Researcher: The target is the ribonuclease P protein component from an unclassified Candidatus Hydrogenedentes bacterium, with this sequence: MTGAASQRYFFPRTARITNKPLFQRVFSQGEKLWGRVFVCYVLVDAACERRLGLVVSRKVGGAVARNRVKRHIREFFRRNQHCMTPGLQLVVVARAPSATLSGTDCADELERLLGKHLRRDA

The starting nanobody, numbered sequentially along its chain, is: QVQLVESGGGSVQAGGSLRLSCAASGNTSSIFAMGWFRQAPGKEREGVAALYTGTGSTYYADSVKGRFTVSLDNAKNTVYLQMNSLKPEDTALYYCAAMLLEDFDPDDLWSGFYYWGQGTQVTVSA

The two are predicted to dock like this:
């Protein structure tokens, strides 16, 4: 078999939290998962697609450092969203120590932090 | 870029009321939270009252809970601080402040406010 499209991890705009009320609802009503380098807030809405919101503040560093951390978190979400609880609204807040993590270390920290909300099937 | 302009400060006797206003301009759609801070002479600046602009949820310092109310007029991009039952210890320079979403800090809800007005004086006489 030949012309099958390559498997791609996809992160469309509909998978992003861009709505202030949704961010604030996740912060106020969501389960708060504290880590050394990230804080995750998780709220399940079974009627919705899984979504990711990011908070990467100036405490993390300059624009290059912040964009690198954002990329690591987005890569983690893109690669793992199929293993996350259906309808998960995930907000990841980066703490200052996240600036020095590799992509692999970032993924390990997020996986540990999400715990039951991420289930590996492989 | 966000600009904040306070008004409504003044002098009042203890037990009185004042209402402060803060008009936001510029990139106001990026504002995630707005609030009020104060600094009395010789003291550190402290958070007083704030709200999240999306939900309207509010939070207060213990020292003002029950006496002060923060509110938002979205149409005017204006936050208000209604101050009732004022005490001499409420005397301070009051600042309006704004937080962008990217500056939210889960460890300290009073941090991350990086945009500030010039302040308006509130003086409460015994």
């Amino acid at each position: 078999m030949t012309g099958a499209a390559s498997q791609r991890y996809f992160f469309p705009r509909t998978a992003r939290i861009t709505n202030k009320p949704l961010f604030q609802r996740v912060f106020s009503q969501g389960e708060k998962l504290w880590g050394r380098v990230f804080v995750c807030y998780v709220l399940v809405d079974a009627a919705c697609e899984r979504r990711l919101g990011l908070v990467v503040s100036r405490k993390v560093g300059g624009a290059v450092a912040r964009n690198r951390v954002k990329r690591h978190i987005r890569e983690f979400f893109r690669r793992n969203q199929h293993c996350m609880t259906p309808g998960l609204q995930l907000v990841v807040v980066a703490r200052a120590p996240s600036a020095t993590l590799s992509g692999t270390d970032c993924a390990d920290e997020l996986e540990r932090l999400l715990g039951k909300h991420l289930r590996r099937d492989a | 870029q966000v600009q904040l302009v306070e008004s409504g400060g003044g002098s009042v006797q203890a037990g009185g009321s004042l209402r402060l206003s803060c008009a936001a301009s510029g990139n106001t759609s990026s504002i995630f939270a707005m609030g009020w801070f104060r600094q009395a002479p010789g003291k550190e600046r402290e958070g007083v009252a704030a709200l999240y602009t999306g939900t309207g949820s509010t939070y207060y310092a213990d020292s003002v809970k029950g006496r002060f109310t923060v509110s938002l007029d979205n149409a005017k991009n204006t936050v208000y601080l209604q101050m009732n039952s004022l005490k001499p210890e409420d005397t301070a320079l009051y600042y309006c402040a704004a937080m962008l979403l990217e500056d939210f800090d889960p460890d300290d809800l009073w941090s991350g406010f990086y945009y500030w007005g010039q302040g308006t004086q509130v003086t409460v006489s015994a």

Modeller: All structures and binding effects here are predicted from modelled interfaces, not measured.

Researcher: I'd welcome your opinion on whether F32E with G54N pushes the binder's affinity up or down.

Modeller: Down, by prediction. The binder's F32, in CDR1, lies against target K20, F23, Q24 and F27 on a helix, and both its backbone and that of G54 in CDR2 hydrogen-bond to Q24. The variant has no reliable pose. Glutamate probably suits this largely nonpolar patch poorly, though asparagine could also strain the glycine's backbone.

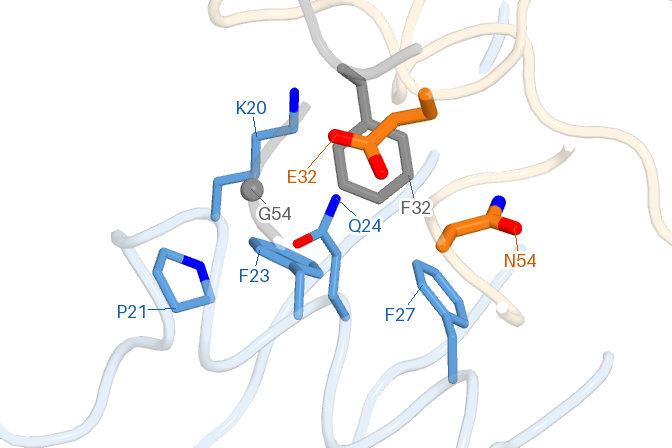
F32E and G54N near target K20, F23, Q24 and F27, with old side chains gray, new ones orange and target residues blue. Only one of the repeated predictions is pictured each time, with dashes for its possible hydrogen bonds; only those that persist from model to model count as bonds in the text.

Researcher: Is binding worse or better with S29Q and L101F?

Modeller: Worse in the model, which cannot place the variant confidently. In the parent, the backbone of S29 bonds to target K20, while L101 in CDR3 nestles against target F23 and V55. A phenyl ring may be too bulky there, but either replacement could be responsible.

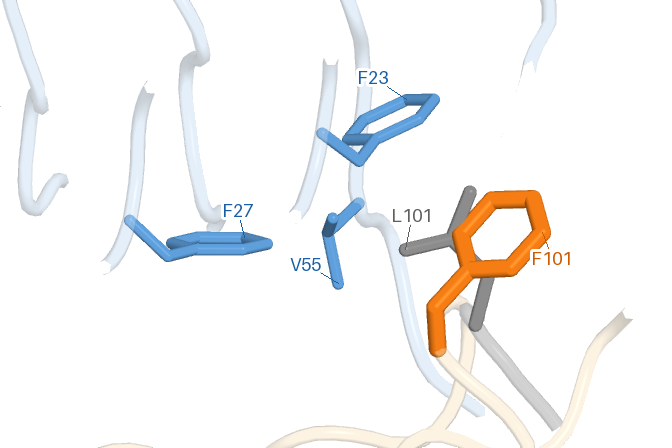
L101F with target F23, F27 and V55.

Researcher: Is I31T with F104Y a neutral change for binding?

Modeller: No, it's predicted to be beneficial, and becomes the parent. In CDR3, Y104 keeps the old ring's contact with target F27, reaches V93 and hydrogen-bonds to Y41. In CDR1, residues 29 and 31 lose their backbone bonds to target K20, and F32 loses F23 and its bond to Q24. The added hydroxyl is a plausible source of the gain, though it isn't tested alone.

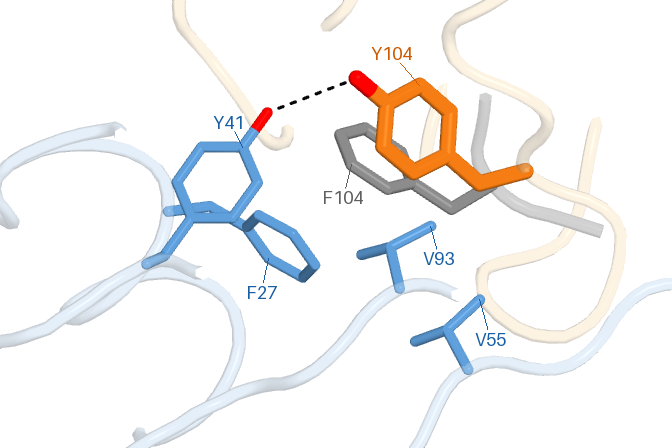
F104Y with target F27, Y41, V55 and V93.

Researcher: Do D107E and Y114F push affinity up or down?

Modeller: Far down, as computed. The binder's residue 107 trades its salt bridge with target R95 for one with K32, while residue 114 still rests against target R58. The pose shifts: CDR1 and CDR2 gain contacts, but L101 leaves target F27 and V55, and Y104 loses its bond to Y41. The longer acid may pull CDR3 out of position.

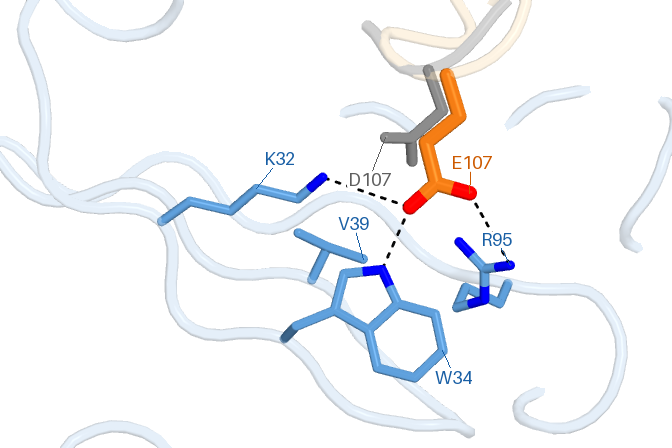
D107E with target K32, W34, V39 and R95, the old binder laid onto the new pose.

Researcher: Is binding worse or better with S57T in the binder?

Modeller: Better, the prediction says, so it carries forward. This CDR2 serine has no consistent contact, and threonine only grazes target S28. More happens at the binder's F32, which regains target K20, F23 and its backbone bond to Q24. The branched side chain may steady the neighboring loops, since its own contact explains little.

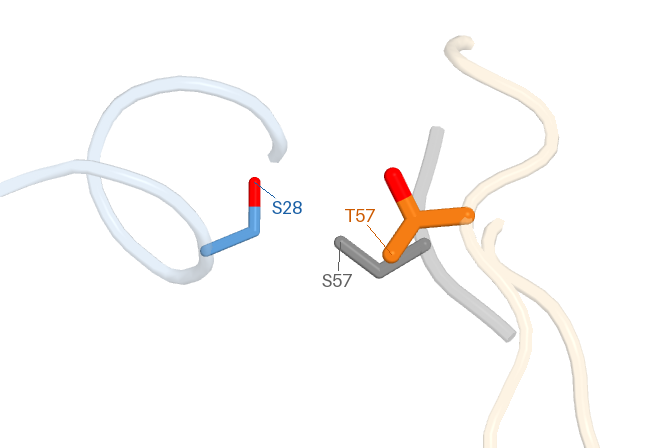
S57T beside target S28, the old binder laid onto the new pose.

Researcher: Are T31I and D105N together neutral?

Modeller: No, they're expected to be beneficial, and both enter the parent. Residue 31 returns to isoleucine, with a backbone bond to target K20 before and after. In CDR3, D105 gives up a salt bridge with target K59, which asparagine merely brushes. That bridge appears dispensable, but the contacts don't explain the gain.

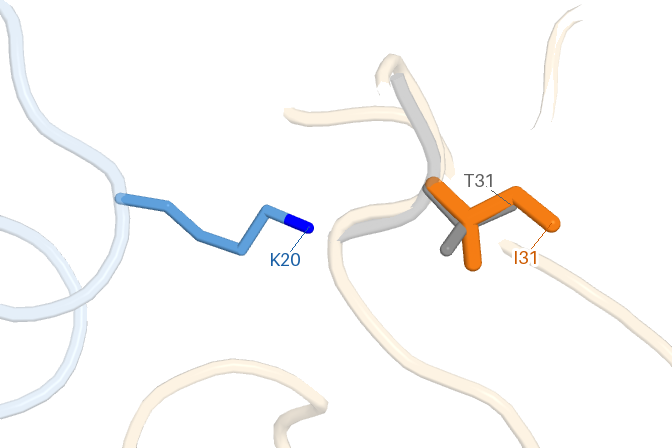
T31I beside target K20.

Researcher: What's your opinion of S29R with Y52H: affinity up or down?

Modeller: Sharply down in the prediction. Residue 29 only skims target K20 either way. The CDR2 ring of Y52 covers target Q24 and F27, whereas histidine holds no stable contact. F32 and G54 also lose their backbone bonds to Q24. The smaller, more polar ring may support this patch poorly, and arginine near a lysine could add repulsion.

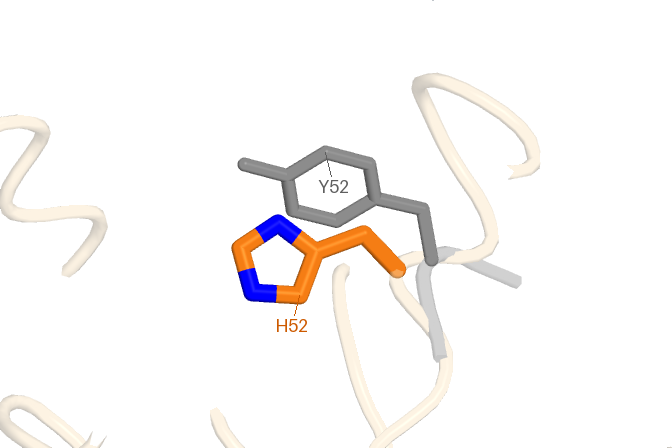
Y52H, the old binder laid onto the new pose, with no target residue close enough to draw.

Researcher: Is binding worse or better with S29D and L101N?

Modeller: Predicted to be much worse, with no trustworthy pose. S29 has only a glancing contact with target K20, but the parent's L101 sits among target F23, F27 and V55. Asparagine would put a polar amide into that hydrophobic cluster, making it the likelier culprit.

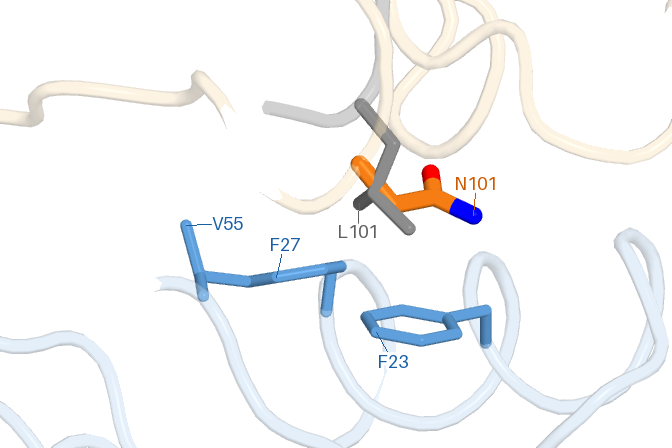
L101N with target F23, F27 and V55.

Researcher: Is T57Q with P106F neutral for binding?

Modeller: No, it's modelled as strongly detrimental, and the complex becomes uncertain. T57 hardly meets target S28. P106, in CDR3, fits against V39, Y41 and V93 on the target's strands, and its backbone bonds to K32. Phenylalanine adds bulk and removes proline's backbone constraint, while glutamine may undo the benefit of threonine.

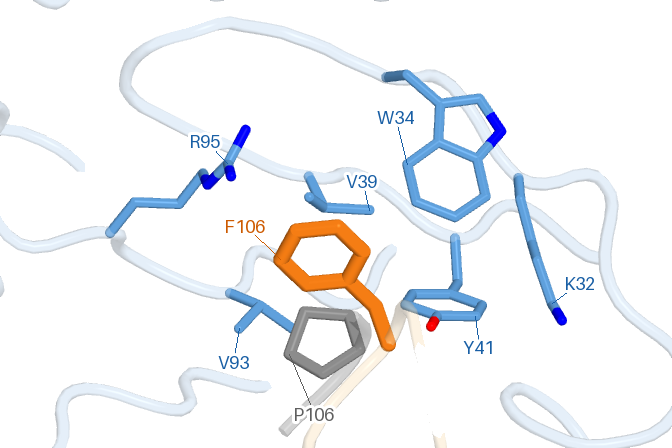
P106F with target K32, W34, V39, Y41, V93 and R95.

Researcher: Does F32L alone move affinity up or down?

Modeller: Down, by a large predicted margin. Leucine retains target Q24 and F27, including the backbone bond, but no longer reaches K20 or F23. The binder's T53 gains a bond to Q24, and T55 loses target P21. Hydrophobicity alone seems insufficient here, with the broad phenyl ring needed to span the helix face.

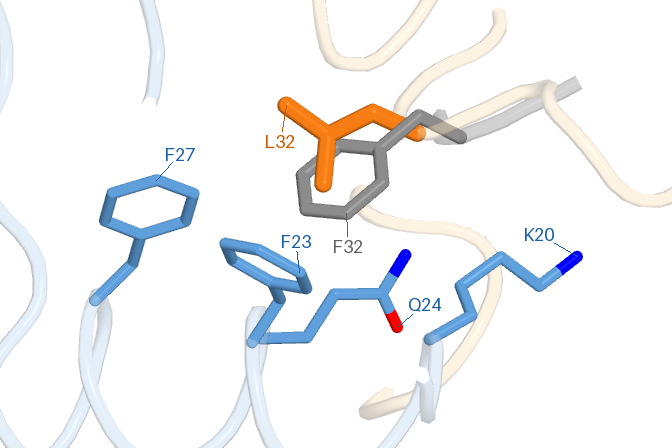
F32L with target K20, F23, Q24 and F27.

Researcher: Is binding worse or better with S29Q and P106L?

Modeller: Far worse, as modelled, and no convincing pose emerges. S29 is at the fringe near target K20, whereas P106 is seated on target V39, Y41 and V93. Leucine is also nonpolar, so proline's compact shape or rigidity may be what matters. Still, S29Q appears in an earlier losing pair too and could share the blame.

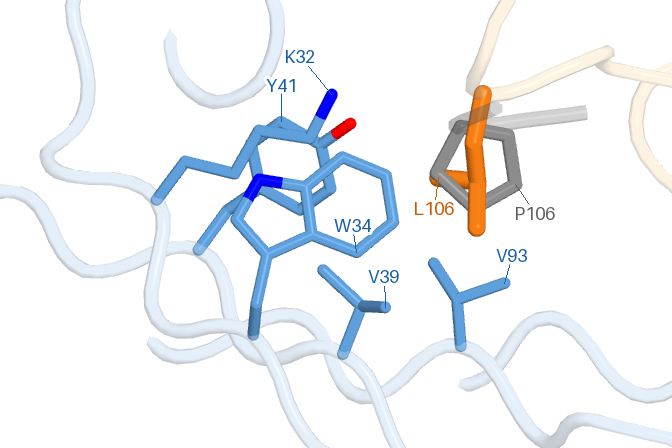
P106L with target K32, W34, V39, Y41 and V93.

Researcher: Are Y59R and D107E in the binder neutral?

Modeller: No, they're computed to be very detrimental. Residue 59 loses its faint contact with target S28. E107 stays against target W34 but lacks aspartate's salt bridge to R95. T55 and T57 gain bonds to target Q24, while F32 and G54 lose theirs and L101 leaves F27. Both D107E variants lose the R95 bridge, suggesting that the acid's length matters.

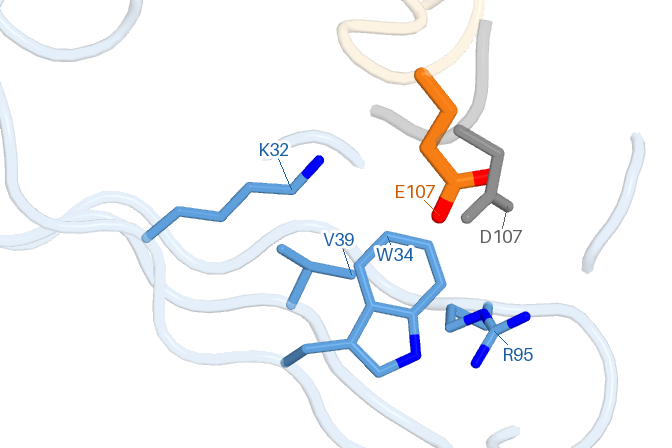
D107E with target K32, W34, V39 and R95.

Researcher: I'd welcome your view on whether Y104N sends affinity up or down.

Modeller: Steeply down, in the model. The tyrosine lies against target F27, Y41 and V93 and hydrogen-bonds to Y41. With asparagine, no dependable pose is found. An amide can form hydrogen bonds, but presumably lacks the reach and nonpolar surface to bridge the target's helix and strands.

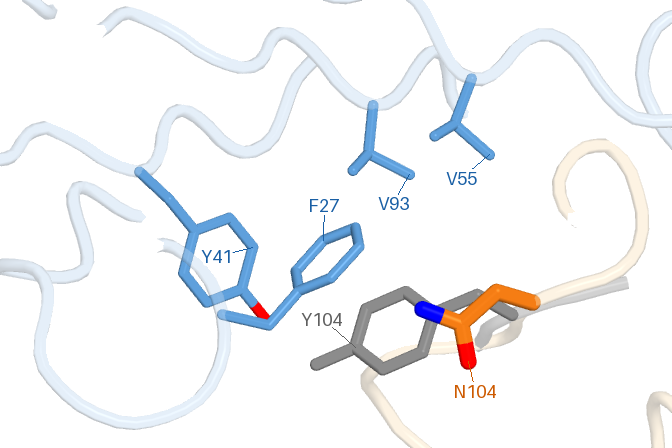
Y104N with target F27, Y41, V55 and V93.

Researcher: Is binding worse or better with Y104D and P106A?

Modeller: Much worse by prediction, and the placement is again unresolved. Both parent residues contact target Y41 and V93. Aspartate would bring charge to that hydrophobic surface, and alanine would cover less of it. Losing the tyrosine could suffice, so this says little about alanine alone.

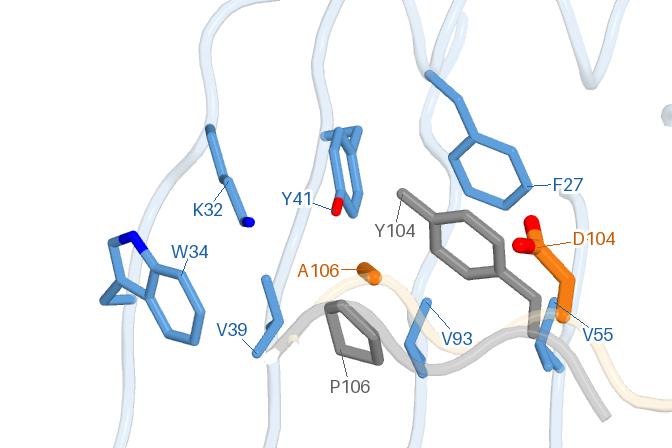
Y104D and P106A near target F27, V39, Y41 and V93, the variant laid onto the earlier design's pose.

Researcher: Is T53Q with T57V a neutral change?

Modeller: No, it's expected to be highly detrimental. In CDR2, Q53 preserves the threonine's hydrogen bond to target K20, and V57 loses the light touch on S28. F32 loses target K20, F23 and its bond to Q24, the very contacts that arrived with S57T. Valine has threonine's shape without its hydroxyl, so that group may matter, although Q53 could also disturb the loop.

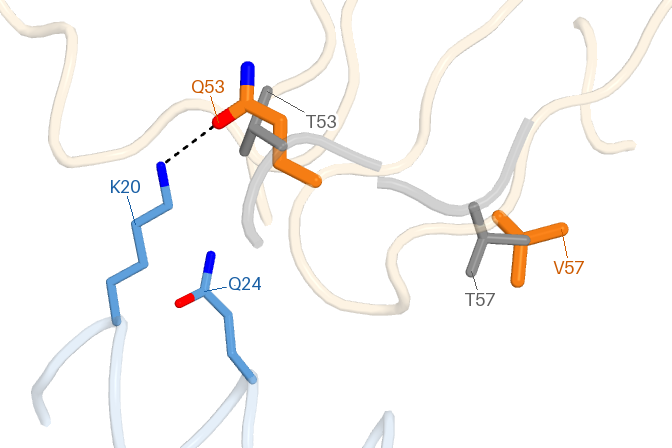
T53Q and T57V with target K20 and Q24, the old binder laid onto the new pose.

Researcher: Do F32Y and L101I take affinity up or down?

Modeller: A long way down, as predicted, with no credible pose. The parent's F32 and L101 both meet target F23 and F27. An extra hydroxyl or a relocated branch is a modest change, so this shared patch probably demands a close fit. The two effects can't be separated.

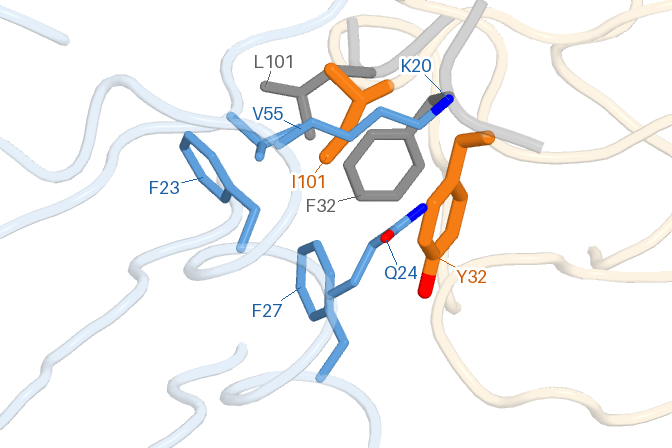
F32Y and L101I with target K20, F23, Q24, F27 and V55.

Researcher: Is binding worse or better with T53I and T55N?

Modeller: Computed to be far worse. Isoleucine cannot make T53's side-chain hydrogen bond to target K20, and only grazes K20 and Q24. Residue 55 leaves target P21 and Q24, backbone bond included, for S28. F32 again loses part of its hold on the helix. These CDR2 threonines seem to help align the binder there.

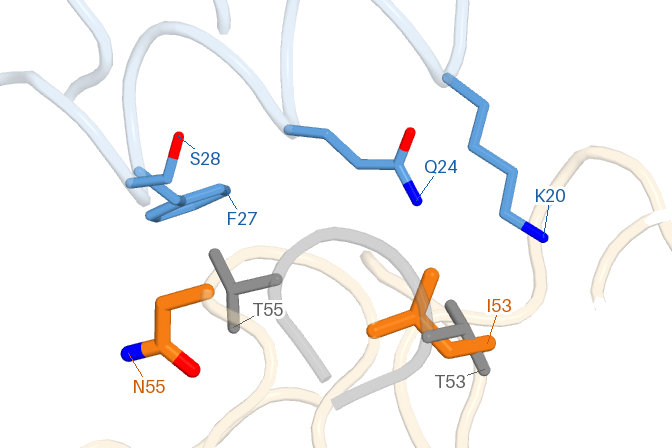
T53I and T55N with target K20, Q24, F27 and S28, the old binder laid onto the new pose.

Researcher: Which design comes out best overall?

Modeller: The one carrying S57T, F104Y and D105N, with I31 restored. It is predicted to bind far better than the start, with moderate confidence in its interface. Its sequence is: QVQLVESGGGSVQAGGSLRLSCAASGNTSSIFAMGWFRQAPGKEREGVAALYTGTGTTYYADSVKGRFTVSLDNAKNTVYLQMNSLKPEDTALYYCAAMLLEDYNPDDLWSGFYYWGQGTQVTVSA

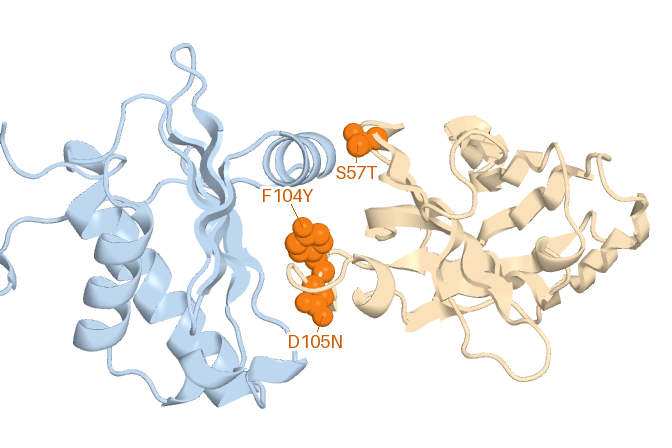
The final complex, with the target pale blue, the binder pale orange and side chains that differ from the start as orange spheres.

Researcher: What does this target want from a binder?

Modeller: The predictions favor close-fitting nonpolar side chains across its helix and strands. That means phenylalanine at binder position 32 over target K20, F23, Q24 and F27, and leucine at 101 among F23, F27 and V55. Tyrosine at 104 links target F27 to V93 while bonding to Y41, and proline at 106 sits against V39, Y41 and V93.

Around that core, they favor Y52 against the helix, T53 bonding to target K20, backbone bonds from I31 to K20 and from G54 and T55 to Q24, and a short acid at 107 paired with target R95. Threonine at 57 seems to help indirectly, and 105 need not be charged.

They disfavor losing the aromatic ring at 32 or 104, the clearest lessons because single replacements show them. Paired replacements suggest also avoiding polar or reshaped side chains at 101, substitutes for P106, a longer acid at 107, and changes that loosen F32's hold on the helix.